User: An aspartate sits among the greasy side chains of a helix in this target, a DUF2969 domain-containing protein from Lactobacillaceae. How do replacements in a nanobody affect binding to this protein?

Target: MSKKKQNIDVNLDEKKNSKGEVVQTLKIGSELIGEITTKESGMVADYRHKKTFPVKTVDEGIQMLISEYNLHH

Starting nanobody, numbered sequentially rather than by an antibody scheme: DVQLVESGGGLVQAGGSLRLSCAASGFTFDDYSIYWGRQAPGKGREWVSGILGVDGIRAYASSVKGRFTISRDNAKNTLYLQMNNLKPEDTALYYCVKSKGSEDSALYLDEELDYWGQGTQVTVSS

Co-folded model of the target and the binder:
């Protein structure tokens, strides 16, 4: 087995927070599971206001949030 | 010599369908997330849909969810966007973007993307 074959569909939207930072919001179905915020100091994924992860890309942030969702749903 | 070549655009009636293709070369397809973006006249770039990793997580903007389906064929290094139930507001230049990390904190809104194709025009008439 060399490749992941399972598809997971997510809804990703973009907004700006009160500081003007770009925030991607991640949903599965209608359930908001987290946000990925791009700051001058780096990018941070925030799982449901409970846990944060420094990440290098939006892709990494999404994967971390989905992993947390699967562990703590 | 990264290349991204979009095709499949055209003029369609509202409610119609189109399938866009993005042929990629010059990089290891599996190492990057690849996205579809679009730009309507007089508006900024809008992120549309992306696949994270090989056949992994498929993400969609709310404006296109349920109507657009993203897929990829790794053997052909090609990304697809199936667009159904097209609306006049879907009219835009559609382009694929190769992205990896550092340049795109604001990702879709970053005017200095690593690499993107020339785009394929989609025009939806009422």
């Amino acid at each position: 087995m060399s490749k992941k074959k399972q598809n997971i569909d997510v809804n990703l939207d973009e907004k700006k927070n009160s500081k003007g930072e770009v925030v991607q919001t991640l949903k599965i179905g209608s359930e908001l599971i987290g946000e990925i915020t791009t700051k001058e100091s780096g990018m941070v994924a925030d799982y449901r206001h409970k846990k944060t992860f420094p990440v290098k890309t939006v892709d990494e942030g999404i994967q971390m949030l989905i992993s947390e969702y699967n562990l703590h749903h | 010599d990264v290349q991204l070549v979009e095709s499949g655009g055209g003029l369609v009636q509202a409610g119609g369908s189109l399938r866009l293709s993005c042929a990629a070369s010059g990089f290891t397809f599996d190492d990057y997330s690849i996205y579809w973006g679009r730009q309507a006249p007089g508006k900024g770039r809008e992120w549309v849909s992306g696949i994270l990793g090989v056949d992994g997580i498929r993400a969609y903007a709310s404006s296109v969810k349920g109507r657009f389906t993203i897929s990829r064929d790794n053997a052909k290094n090609t990304l697809y966007l199936q667009m159904n139930n097209l609306k006049p507001e879907d009219t835009a230049l559609y382009y694929c973007v190769k992205s990896k990390g550092s340049e795109d904190s604001a990702l879709y809104l970053d005017e200095e993307l690593d690499y993107w194709g020339q785009g394929t025009q989609v025009t939806v008439s009422s």

Advisor: The starting design, our first baseline, has no dependable placement on the target. All structures and binding effects here are model predictions, untested by experiment.

User: Verdict on L52E/L109Y, in CDR2 and CDR3?

Advisor: Detrimental, by prediction. The placement stays uncertain, so contacts cannot say why.

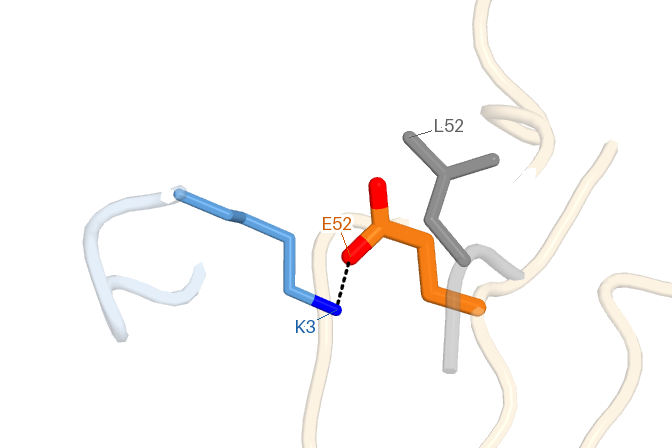
L52E near target K3, old binder overlaid on the new pose, with old side chains gray, new orange and target residues blue. Throughout, dashed lines are the polar contacts of just the one model drawn; the discussion ignores those that don't recur across predictions.

User: Does the CDR2 variant R58K/A59G lose affinity?

Advisor: Yes, predicted affinity falls. It keeps a positive charge and removes a methyl group, with no reliable pose emerging.

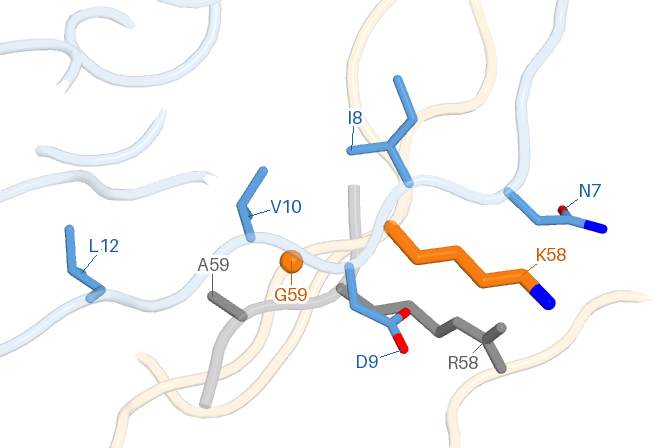
R58K/A59G with target residues N7 to V10 and L12.

User: Would S33Y, in CDR1, be a step backward?

Advisor: Yes, modelled binding worsens. Even with the added ring, the nanobody finds no settled position.

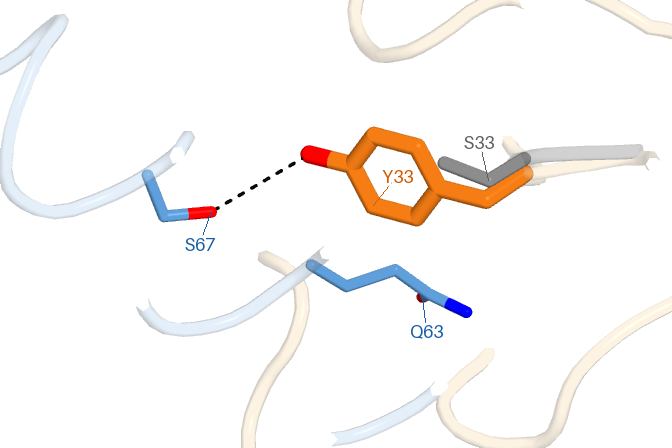
S33Y near target Q63 and S67, old binder overlaid on the new pose.

User: Does it bind better with L52H/S102L, in CDR2 and CDR3?

Advisor: No, it is predicted to be worse, again without trustworthy contacts to interpret.

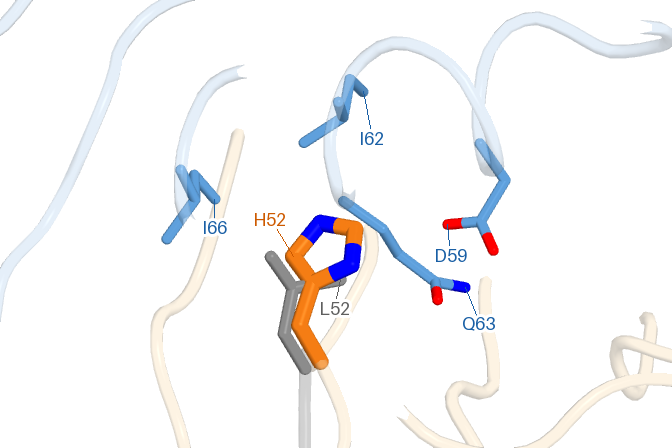
L52H near target D59, I62, Q63 and I66, old binder overlaid on the new pose.

User: How does R58L/A106K, in the same loops, compare with the baseline?

Advisor: It is expected to bind more weakly. Shifting a positive charge from CDR2 to CDR3 leaves the docking unresolved.

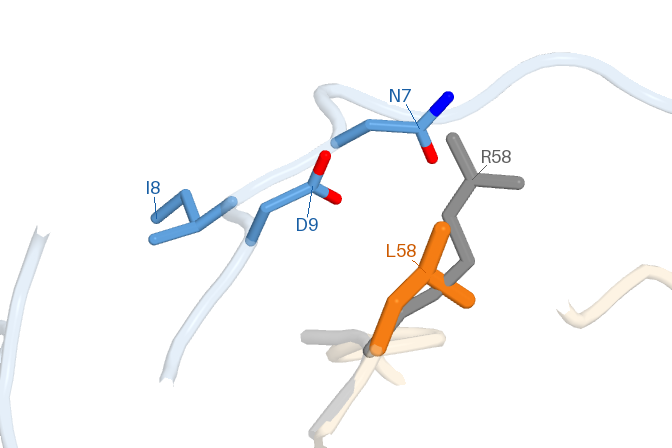
R58L with target N7, I8 and D9.

User: Verdict on D104G/Y108L, both in CDR3?

Advisor: Strongly beneficial in the prediction, and this becomes the baseline. A credible pose appears, with binder L108 against V58 on the target's helix and G104 making no lasting contact. Leucine may fit that hydrophobic spot better, or glycine may let the loop bend; their shares cannot be separated.

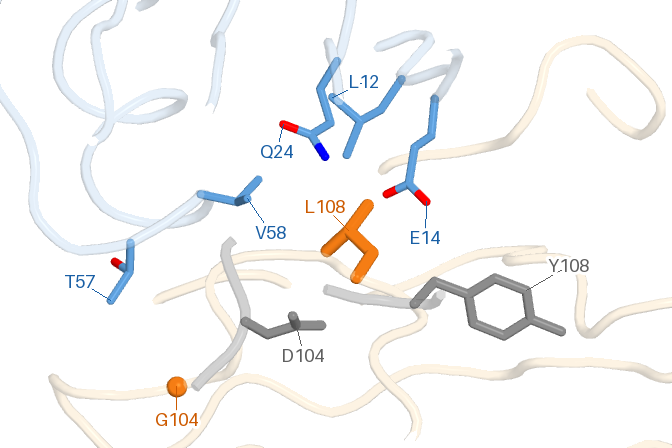
D104G/Y108L with target L12, E14, Q24, T57 and V58.

User: CDR2's D55 grazes target Q6. Does D55G lose affinity?

Advisor: No, it gains predicted affinity and is carried forward. Glycine makes no steady contact, but framework W47 gains a hydrogen bond to the backbone of target L12. Perhaps a more pliable loop lets the nanobody seat better.

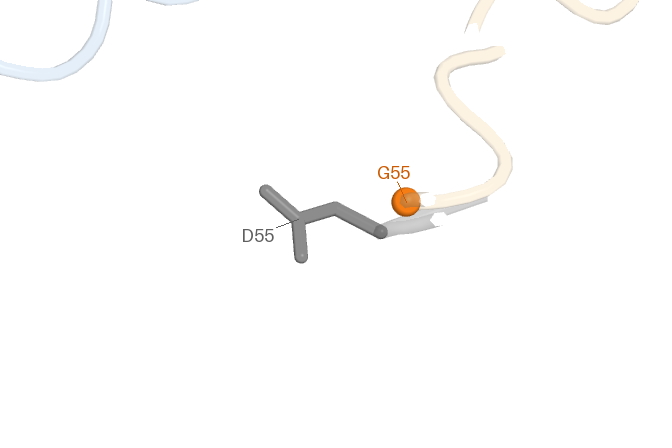
D55G, with no target residue close enough to draw.

User: Binder I57 rests against target V10 and I66, while A106 brushes target T38, M43 and V58. Would I57F/A106W be a step backward?

Advisor: Yes, computed binding worsens. F57 keeps I66 but trades V10 for I8. W106 lies against T38 and M43, and its backbone hydrogen-bonds to target Q24. Either ring could be too bulky, though the contacts do not establish that.

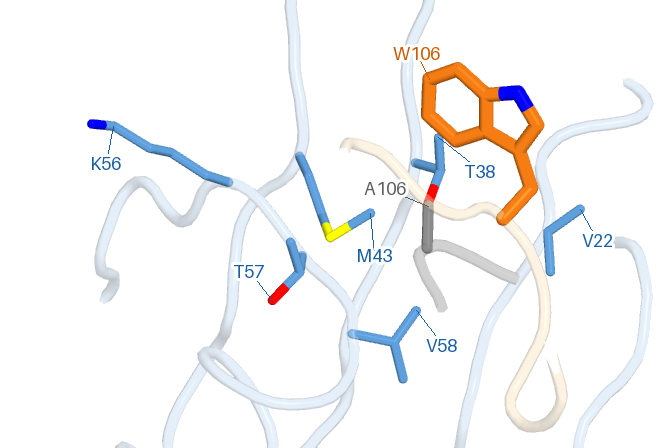
A106W with target V22, T38, M43, K56, T57 and V58.

User: Binder L52 lightly meets target L12, D59 and I62, and binder A59 sits against L12. Is binding better with L52N/A59P?

Advisor: No, it is predicted to be far worse, and the pose becomes unreliable. Proline may distort the binder strand where it pairs with the target's, and asparagine removes a hydrophobic side chain. Either could be responsible.

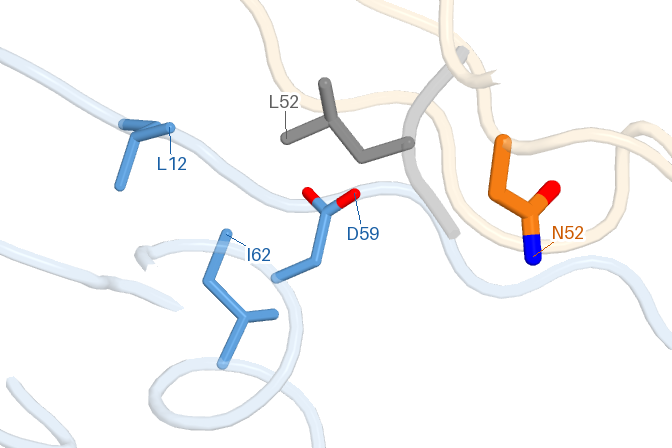
L52N with target L12, D59 and I62, the variant overlaid on the earlier pose.

User: Binder R58 lies along target N7 and D9, forms a salt bridge with D9, and pairs its backbone with I8 and V10. How does L52R/R58N compare?

Advisor: Its modelled binding is much weaker, with no dependable placement. A long, charged residue at 52 may crowd the helix, while asparagine may cover the target strand poorly.

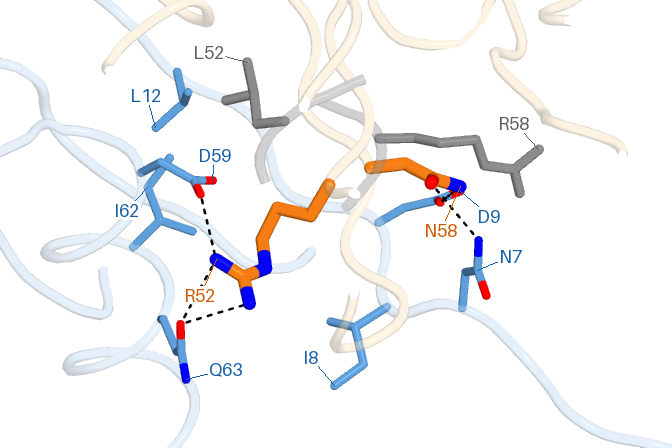
L52R/R58N with target N7, I8, D9, L12, D59, I62 and Q63.

User: Verdict on R58Y alone?

Advisor: Neutral, as predicted, so arginine stays. Tyrosine loses the salt bridge but keeps the packing against target N7 and D9 and the backbone pairing. The charge therefore seems dispensable when those survive.

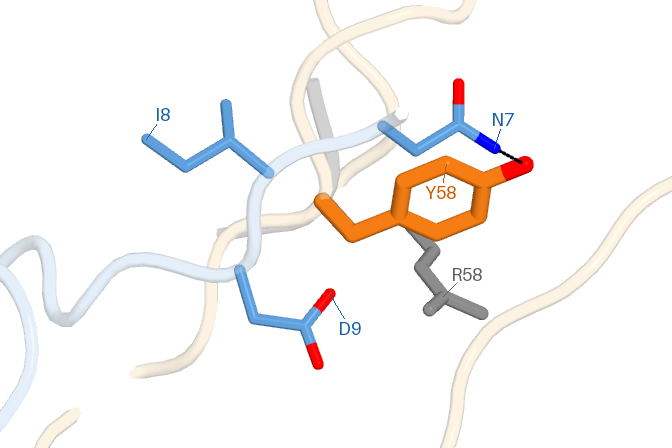
R58Y with target N7, I8 and D9.

User: CDR3's S105 skims target T57 and V58. Does R58Q/S105N lose affinity?

Advisor: Yes, a large loss is predicted, and the docking turns uncertain. Given the tyrosine result, the missing salt bridge alone is an unlikely explanation. Glutamine may pack less well, or N105 may disturb CDR3.

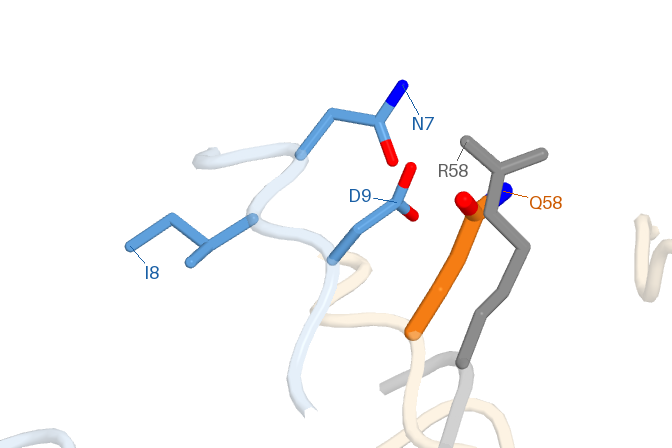
R58Q with target N7, I8 and D9.

User: Binder S33 and the backbone of G53 both hydrogen-bond to target D59, the helix aspartate. Would S33H/G53K be a step backward?

Advisor: Yes, binding is expected to worsen. H33 keeps a hydrogen bond and adds packing against D59, but K53 has no steady contact. Binder L107 also loses target V22, and L108 loses target L12. The larger residues may shift the whole nanobody.

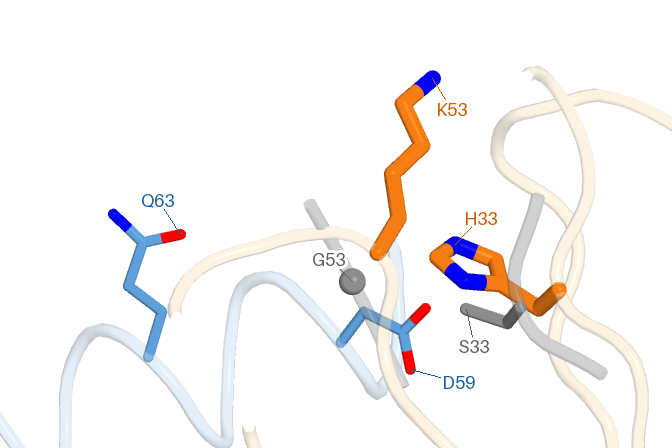
S33H/G53K with target D59 and Q63.

User: Is binding better with G53N/A59Y, at the binder positions touching target D59 and L12, respectively?

Advisor: No, worse in the model. Y59 contacts target V10, L12 and I62 and hydrogen-bonds to D59, while binder L52 and V54 gain helix contacts. But N53 loses its bond to D59, and binder I57, L107 and L108 lose links to target V10, V22 and E14, respectively. The helix gains may come at the strands' expense.

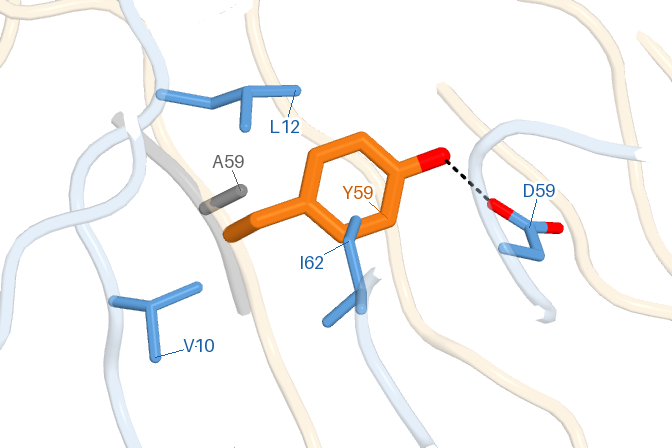
A59Y with target V10, L12, D59 and I62.

User: CDR1's F29 has no stable target contact, and the backbone of CDR3's E103 hydrogen-bonds to target T57. How does F29L/E103D compare?

Advisor: Predicted binding is about the same, so the baseline stands. L29 stays out of contact, and D103 only grazes T57. Binder Y60 gains a backbone hydrogen bond to target N11 while W47 loses its bond to target L12, possibly an even trade.

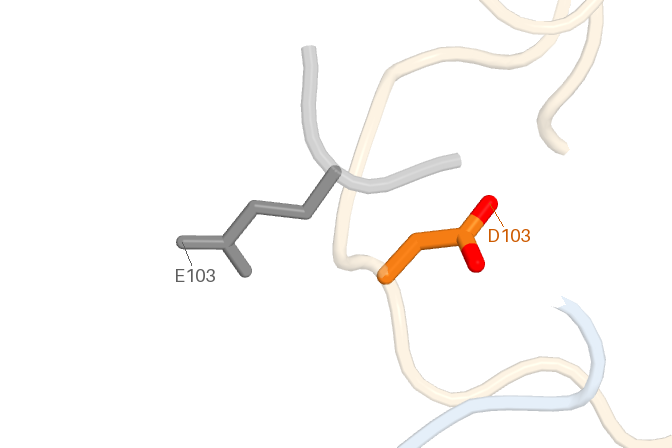
E103D, old binder overlaid on the new pose, with no target residue close enough to draw.

User: Binder G56 makes no lasting contact, and A106 still just brushes target T38, M43 and V58. Verdict on G56D/A106P?

Advisor: Beneficial by prediction, making this the baseline. D56 lies against target K5 and pairs its backbone with I8, extending the strand pairing. P106 nestles against target V22 and T38, with a backbone hydrogen bond to Q24. Tryptophan made that bond too, so it guarantees nothing. Proline may stiffen the loop and aspartate may suit the nearby lysine, but neither is tried alone.

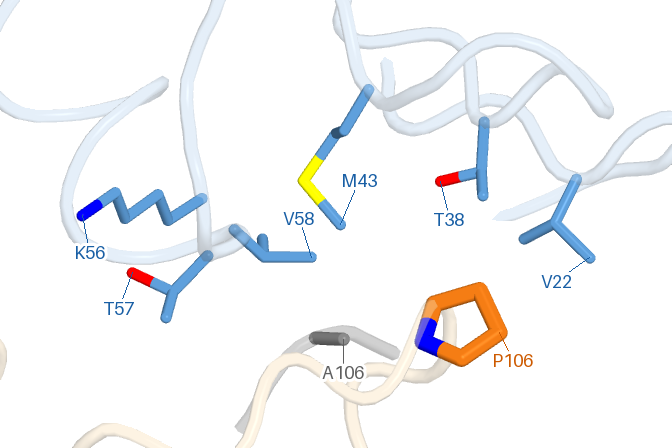
A106P with target V22, T38, M43, K56, T57 and V58.

User: CDR1's Y35 grazes target D59, and binder I57 touches target V10 and I66. Does Y35W/I57T lose affinity?

Advisor: Yes, computed affinity drops. W35 has no steady contact, while T57 on the binder keeps both partners. Threonine may cover that hydrophobic pair less well, or tryptophan may fit poorly.

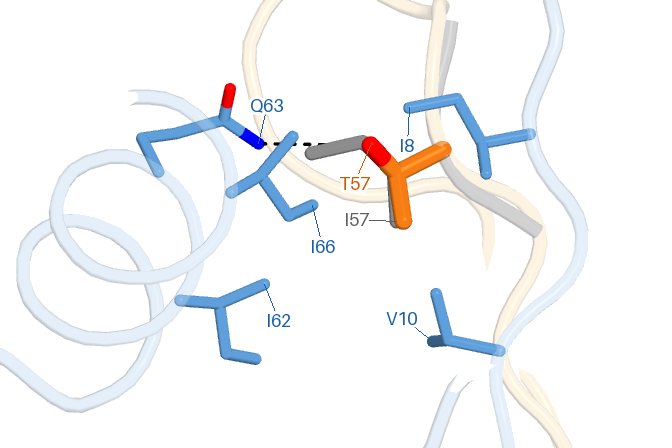
I57T with target I8, V10, I62, Q63 and I66.

User: Which design comes out best, and what does this target want?

Advisor: The best carries D55G/G56D/D104G/Y108L/A106P. It has a confidently modelled interface and is predicted to bind far better than the start.

Final sequence: DVQLVESGGGLVQAGGSLRLSCAASGFTFDDYSIYWGRQAPGKGREWVSGILGVGDIRAYASSVKGRFTISRDNAKNTLYLQMNNLKPEDTALYYCVKSKGSEGSPLLLDEELDYWGQGTQVTVSS

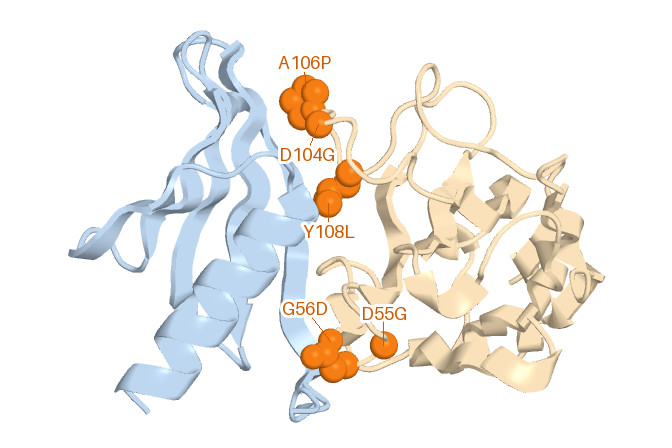
The final complex, target pale blue and binder pale orange, with changed side chains as orange spheres.

The predictions favor a binder that pairs with the target's strand: D56, R58 and Y60 bond backbone to backbone with target I8, V10 and L12. Position 58 accepts arginine or tyrosine. Framework S62 adds hydrogen bonds to target N11 and D13, and K65 one to the backbone of G29.

They also favor hydrophobic cover. Binder W47, A59 and L108 surround target L12, L52 meets target I62, I57 spans target V10 and I66, and P106 and L107 meet target V22. Small residues suit the rest: serine at 33 bonding to target D59, and glycine at 53, 55 and 104.

They disfavor variants with polar residues at 52, side chains at 53, rings at 59, or phenylalanine or threonine at 57, although all of these come from paired replacements, leaving individual blame uncertain.